# Changing a nanobody against a heme oxygenase

The target is a biliverdin-producing heme oxygenase from an unclassified Qipengyuania.

Target sequence: MALGDGYAEFLSIQYRARVPIEAWLERSASEVTVPRQTPLIARDLAELGIDVPTDLDGFEPDDMREALGICWTLAGSSMGNRAILMQRRKRGLDQANRFLCDPAMPAAWSRLRPVLETPTDETTAHNALRGAMRTFDRFLGLARREEMQIAA

Starting nanobody, numbered sequentially along the chain: QVQLVESGGGSVQAGGSLRLSCAASGSISDFLTVGWFRQAPGKEREGVAALSLRKGRAYYADSVKGRFTVSLDNAKNTVYLQMNSLKPEDTALYYCAASSQLVLNLFDPSQYQYWGQGTQVTVSA

All structures and binding outcomes here are predicted from modeled complexes, not measured.

## Lysine in place of Arg54, valine in place of Tyr59

In the binder's CDR2, Arg54 hydrogen-bonds to target Glu31's backbone. Binder Tyr59 bonds to the target backbone at Glu26 and Ser28 and covers Arg27 through Ala29. Is this mutant predicted to gain affinity?

Result: No, predicted affinity falls sharply. No reliable pose emerges. Valine lacks tyrosine's reach and hydroxyl, a possible cause, though either change could be responsible.

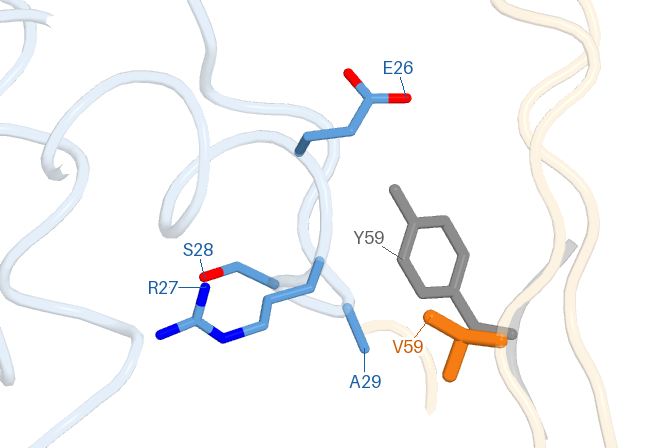
Valine (orange) in place of binder Tyr59 (gray), overlaid on the earlier pose beside target Glu26 through Ala29 (blue). Throughout, dashed lines are the polar contacts of just the one model drawn; a bond that most other predictions lack is treated as absent in the text.

## Threonine in place of Val103

Binder Val103, in CDR3, pairs backbone to backbone with target Glu31. Does the mutant show enhanced predicted affinity over the running best?

Result: Yes, it is enhanced, and the change is carried forward. Threonine keeps the pairing, and its backbone adds a hydrogen bond to target Ser30. Valine's shape with a hydroxyl may better suit this polar loop.

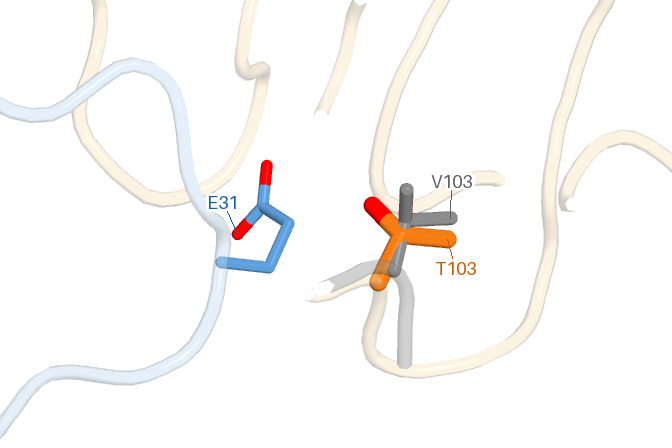
Threonine in place of binder Val103, beside target Glu31.

## Tyrosine in place of Leu106, glycine in place of Phe107

Both CDR3 residues rest against target Ala29; binder Leu106 also pairs with its backbone and touches target Ser30. Would the mutant bind more weakly than the running best, or more strongly?

Result: Much more weakly, by prediction, with no dependable pose. Glycine may remove packing and loosen CDR3, while tyrosine may crowd the target loop.

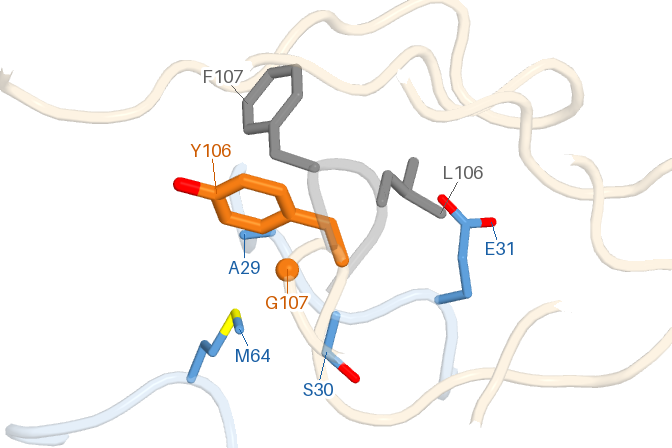
Tyrosine and glycine in place of binder Leu106 and Phe107, near target Ala29, Ser30 and Met64.

## Serine in place of Tyr59, phenylalanine in place of Leu102

Binder Tyr59 lies along target Glu26 through Ala29, and CDR3's Leu102 touches target Glu31 and Val115. Should these changes improve, impair or maintain binding?

Result: They are predicted to impair it severely. The binder cannot be placed with confidence. Losing tyrosine's broad surface could explain this, but phenylalanine may contribute.

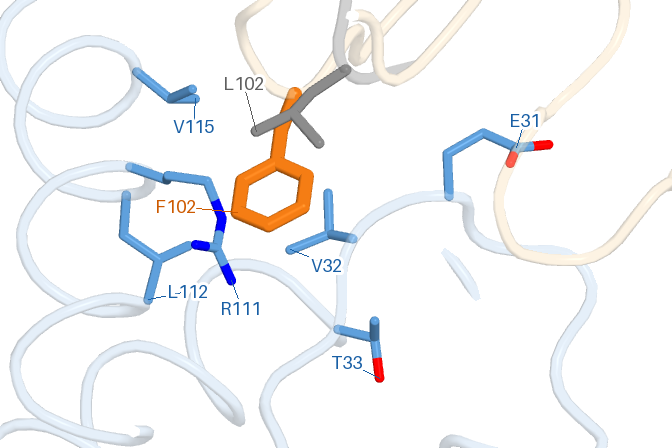
Phenylalanine in place of binder Leu102, near target Glu31, Arg111 and Val115.

## Glutamine in place of Arg54, isoleucine in place of Leu104

Binder Arg54 now forms a salt bridge with target Glu31 but lies near the target's positive Arg111. CDR3's Leu104 contacts target Val32, Arg65 and Leu68. Which better describes the mutant: a stronger predicted binder than the running best, or a weaker one?

Result: A stronger predicted binder, so both changes are kept. Glutamine hydrogen-bonds to target Glu31's backbone and side chain. Isoleucine loses target Val32 but retains the other contacts, including its backbone bond to target Ser30. Relief of charge repulsion is plausible, although neither change is tested alone.

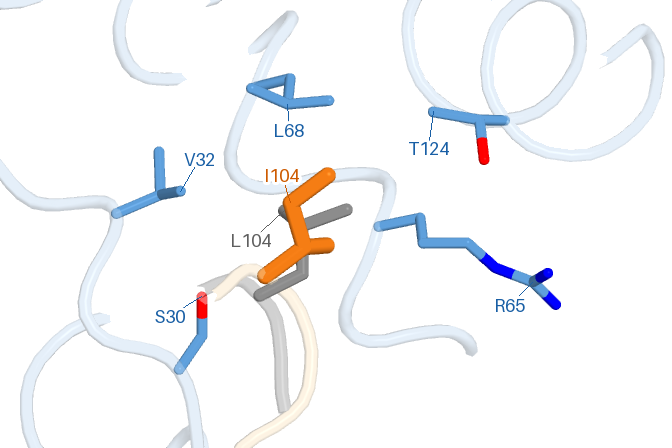
Isoleucine in place of binder Leu104, near target Val32, Arg65 and Leu68.

## Isoleucine in place of Leu102, aspartate in place of Phe107

Binder Leu102 meets target Glu31 and Val115, while binder Phe107 covers target Ala29. Does the mutant gain or lose affinity relative to the running best?

Result: It loses much of its predicted affinity and has no trustworthy pose. Aspartate probably suits a nonpolar contact poorly, though isoleucine may also cost something.

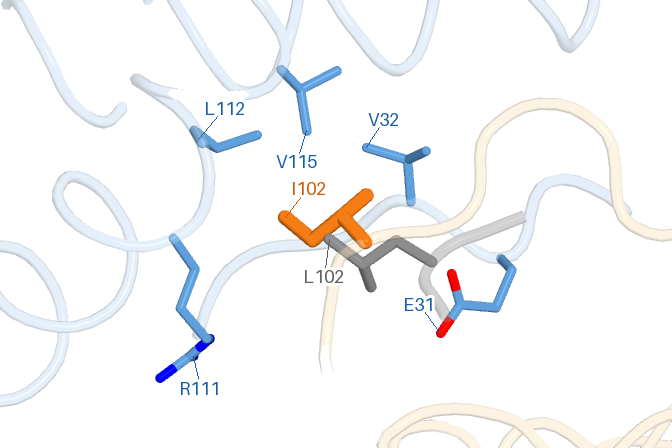
Isoleucine in place of binder Leu102, near target Glu31, Val32 and Val115.

## Methionine in place of Tyr59, arginine in place of Ile104

Binder Tyr59 bonds to the target backbone, and binder Ile104 leans on target Arg65 and Leu68. Do these changes raise affinity?

Result: No, they greatly reduce predicted affinity, leaving the pose uncertain. Methionine cannot supply tyrosine's hydroxyl, and arginine may repel target Arg65.

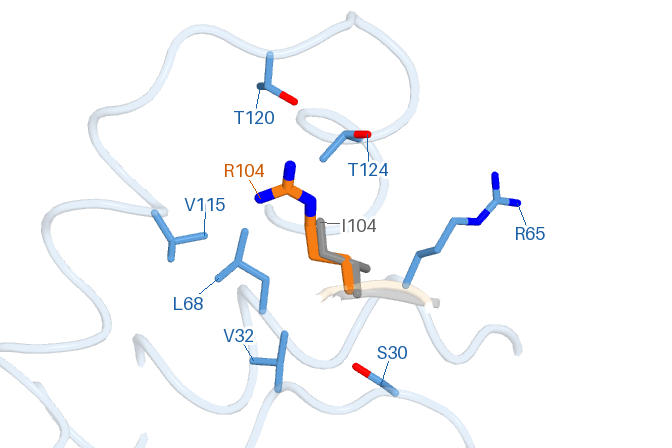
Arginine in place of binder Ile104, near target Arg65 and Leu68.

## Tyrosine in place of Ser52, asparagine in place of Thr103

Binder Ser52, in CDR2, hydrogen-bonds to target Glu31's side chain, while binder Thr103 pairs with its backbone. Is affinity enhanced over the running best?

Result: No, computed affinity is greatly diminished. The pose shifts, with tyrosine against target Ser30 and Glu31. Asparagine touches target Arg65 and bonds through its backbone to Glu31. Binder Leu32 gains packing, but binder Thr33 and Gln54 lose their bonds to target Glu31. The bulky ring may disrupt that polar network.

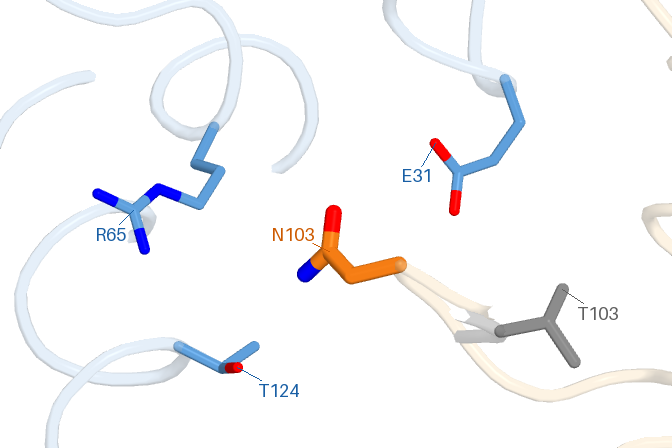
Asparagine in place of binder Thr103, with the old binder overlaid on the new pose, near target Glu31 and Arg65.

## Isoleucine in place of both Thr33 and Leu102

Binder Thr33, in CDR1, hydrogen-bonds to target Glu31; binder Leu102 touches that glutamate and target Val115. Would binding be weaker or stronger than in the running best?

Result: Weaker, the prediction says. Binder Ile33 touches target Glu31 without a hydrogen bond, and binder Ile102 adds contact with target Val32. The lost bond may outweigh the added packing.

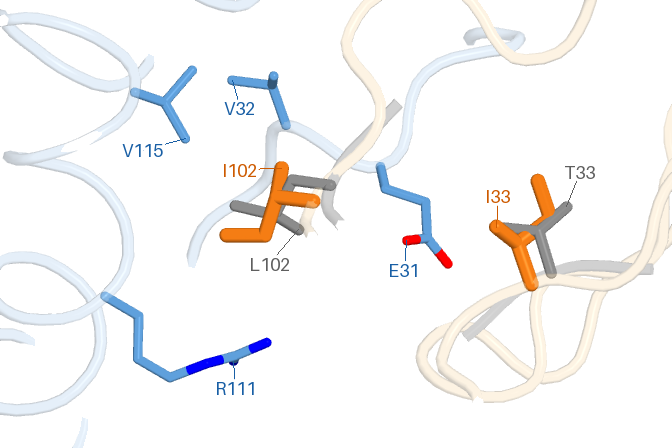
Isoleucines in place of binder Thr33 and Leu102, near target Glu31, Val32 and Val115.

## Phenylalanine in place of Leu102

Binder Leu102 sits against target Glu31 and Val115. Is an aromatic ring expected to improve, impair or maintain binding?

Result: It is expected to impair binding. Phenylalanine touches the same residues, and binder Gln54 gains a hydrogen bond to target Arg111, so the contacts do not explain the decline.

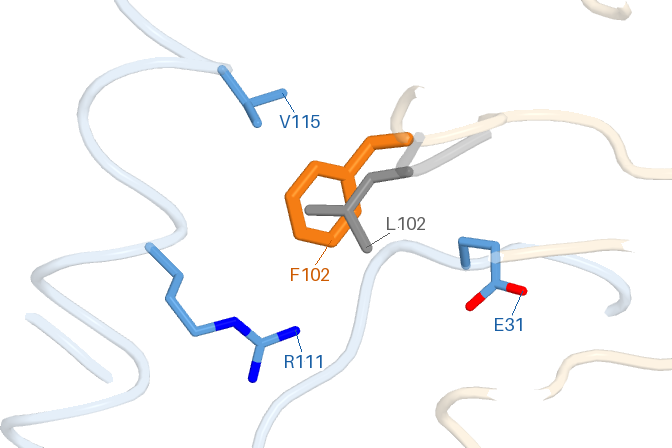
Phenylalanine in place of binder Leu102, near target Glu31, Arg111 and Val115.

## Methionine in place of Leu106, tyrosine in place of Phe107

Binder Leu106 lies along target Ala29 through Glu31, and binder Phe107 touches Ala29. Is the mutant better described as a stronger or a weaker binder than the running best?

Result: A stronger one in the model, and both changes join the running best. Methionine preserves leucine's contacts, and tyrosine additionally reaches target Met64, although binder Arg57 loses its bond to target Glu26's backbone. Broader packing may explain the gain, but the credit belongs to the pair.

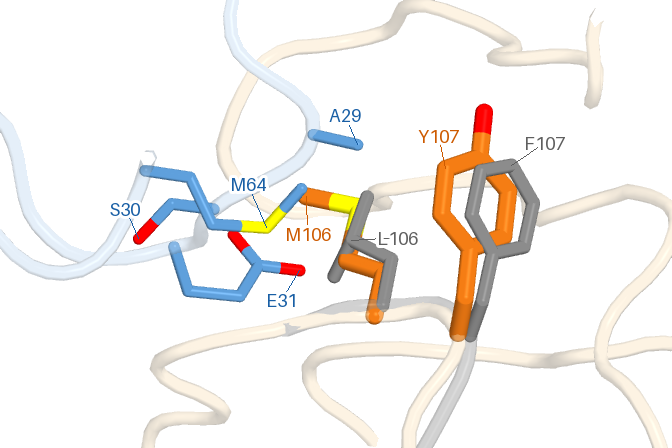
Methionine and tyrosine in place of binder Leu106 and Phe107, near target Ala29 through Glu31 and Met64.

## Tryptophan in place of Ser52, histidine in place of Met106

Binder Ser52 bonds to target Glu31, and binder Met106 lines target Ala29 through Glu31. Does the mutant gain or lose affinity?

Result: It loses heavily in predicted affinity, and no convincing pose forms. Both rings may fit poorly so close to the target loop.

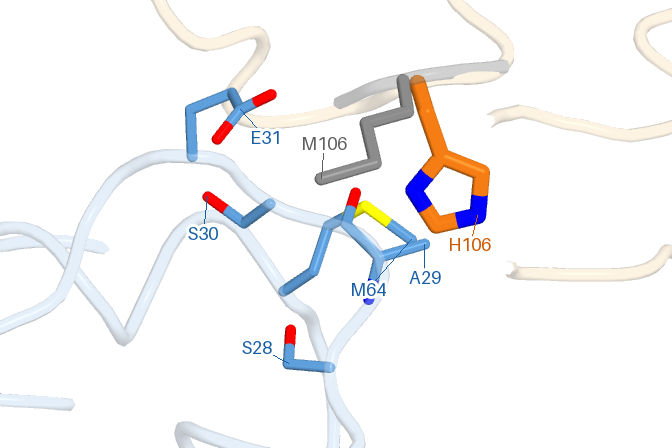
Histidine in place of binder Met106, overlaid on the earlier pose near target Ala29 through Glu31.

## Tyrosine in place of Thr103

Binder Thr103 shares a backbone hydrogen bond with target Glu31. Is this a gain-of-affinity change?

Result: No, modeled affinity drops steeply. Tyrosine touches target Val115 but loses the backbone pairing. Binder Leu32 gains contact with target Glu31, and binder Arg57 regains its bond to target Glu26's backbone. Accommodating the ring probably pulls CDR3 out of register.

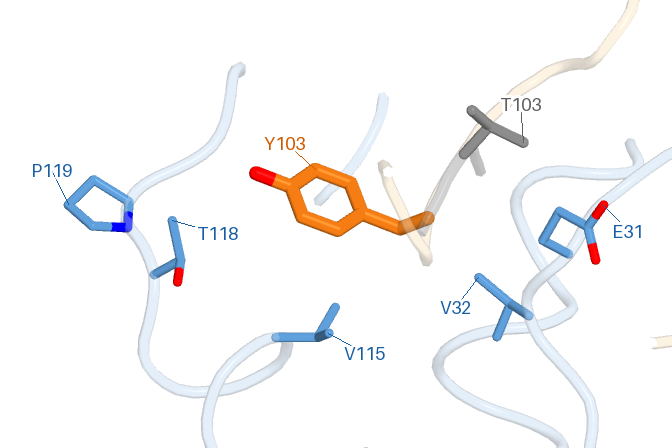
Tyrosine in place of binder Thr103, near target Glu31 and Val115.

## Histidine in place of Ser52

Binder Ser52 offers its hydroxyl to target Glu31. Does the mutant show enhanced affinity over the running best?

Result: No, predicted affinity is far lower, without a reliable pose. Histidine can hydrogen-bond, so size is the likelier problem, consistent with the tyrosine and tryptophan mutants here.

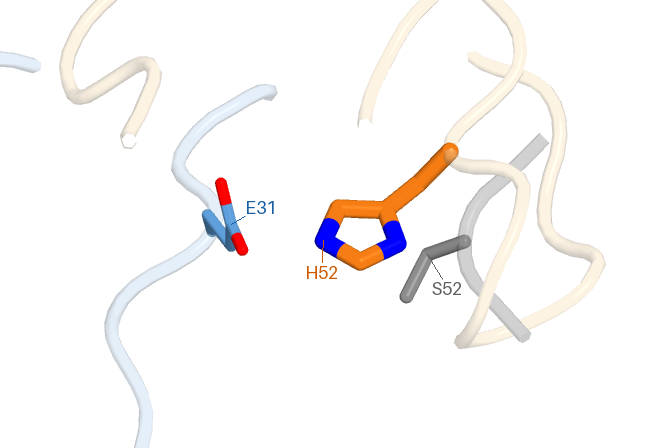
Histidine in place of binder Ser52, beside target Glu31.

## Proline in place of Leu102, tyrosine in place of Thr103

Binder Leu102 contacts target Glu31 and Val115, and binder Thr103 pairs with Glu31's backbone. Would the mutant bind more weakly or more strongly?

Result: Far more weakly, by prediction, with its placement unresolved. Tyrosine alone is already costly, and proline may further distort CDR3.

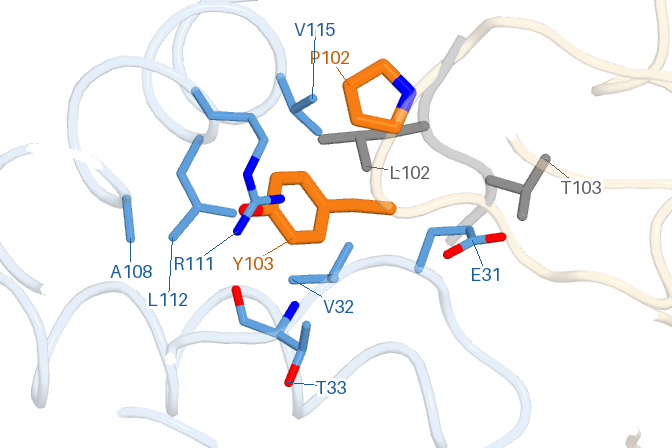
Proline and tyrosine in place of binder Leu102 and Thr103, overlaid on the earlier pose near target Glu31 and Val115.

## Phenylalanine in place of Leu102, glutamate in place of Tyr107

Binder Leu102 touches target Glu31 and Val115; binder Tyr107 spans target Ala29 and Met64. Should binding improve, suffer or hold?

Result: Predicted binding suffers greatly, and no credible pose emerges. The loss exceeds that seen earlier with phenylalanine alone, suggesting that glutamate is unsuited to this nonpolar patch.

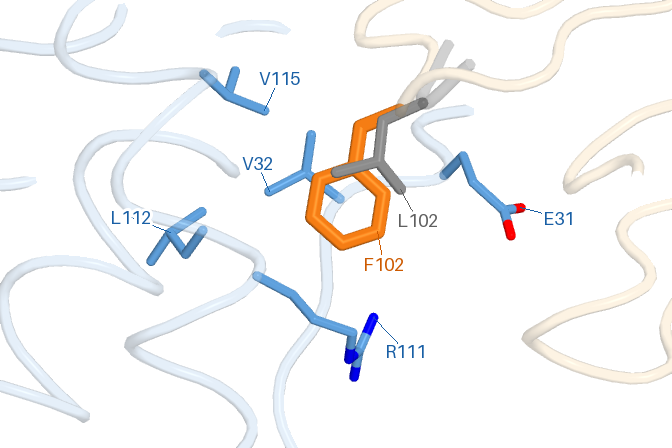
Phenylalanine in place of binder Leu102, near target Glu31, Val32 and Val115.

## What this target wants from a binder

The overall best design carries Gln54, Thr103, Ile104, Met106 and Tyr107. It has a confidently modeled interface and is predicted to bind far better than the start.

Its sequence: QVQLVESGGGSVQAGGSLRLSCAASGSISDFLTVGWFRQAPGKEREGVAALSLQKGRAYYADSVKGRFTVSLDNAKNTVYLQMNSLKPEDTALYYCAASSQLTINMYDPSQYQYWGQGTQVTVSA

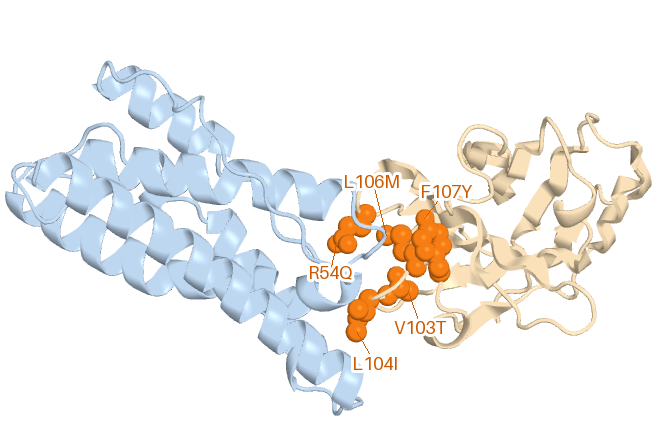
The final complex, with the target pale blue, the binder pale orange and changed side chains as orange spheres.

The predictions favor surrounding target Glu31 with hydrogen bonds: small hydroxyl side chains at binder positions 33 and 52, neutral glutamine at 54, and compact threonine at 103, preserving the backbone pairing. Around this center they favor packing from binder Tyr59, Leu102, Ile104, Met106 and Tyr107, though much of that evidence comes from paired changes. Binder Lys55, Arg57 and Asn105 also make contacts but remain untested.

The predictions argue against rings at binder positions 52, 102 and 103. Less directly, they disfavor replacing Tyr59, putting positive charge near target Arg65 or Arg111, and trading the binder's aromatic residue at 107 for glycine or an acid.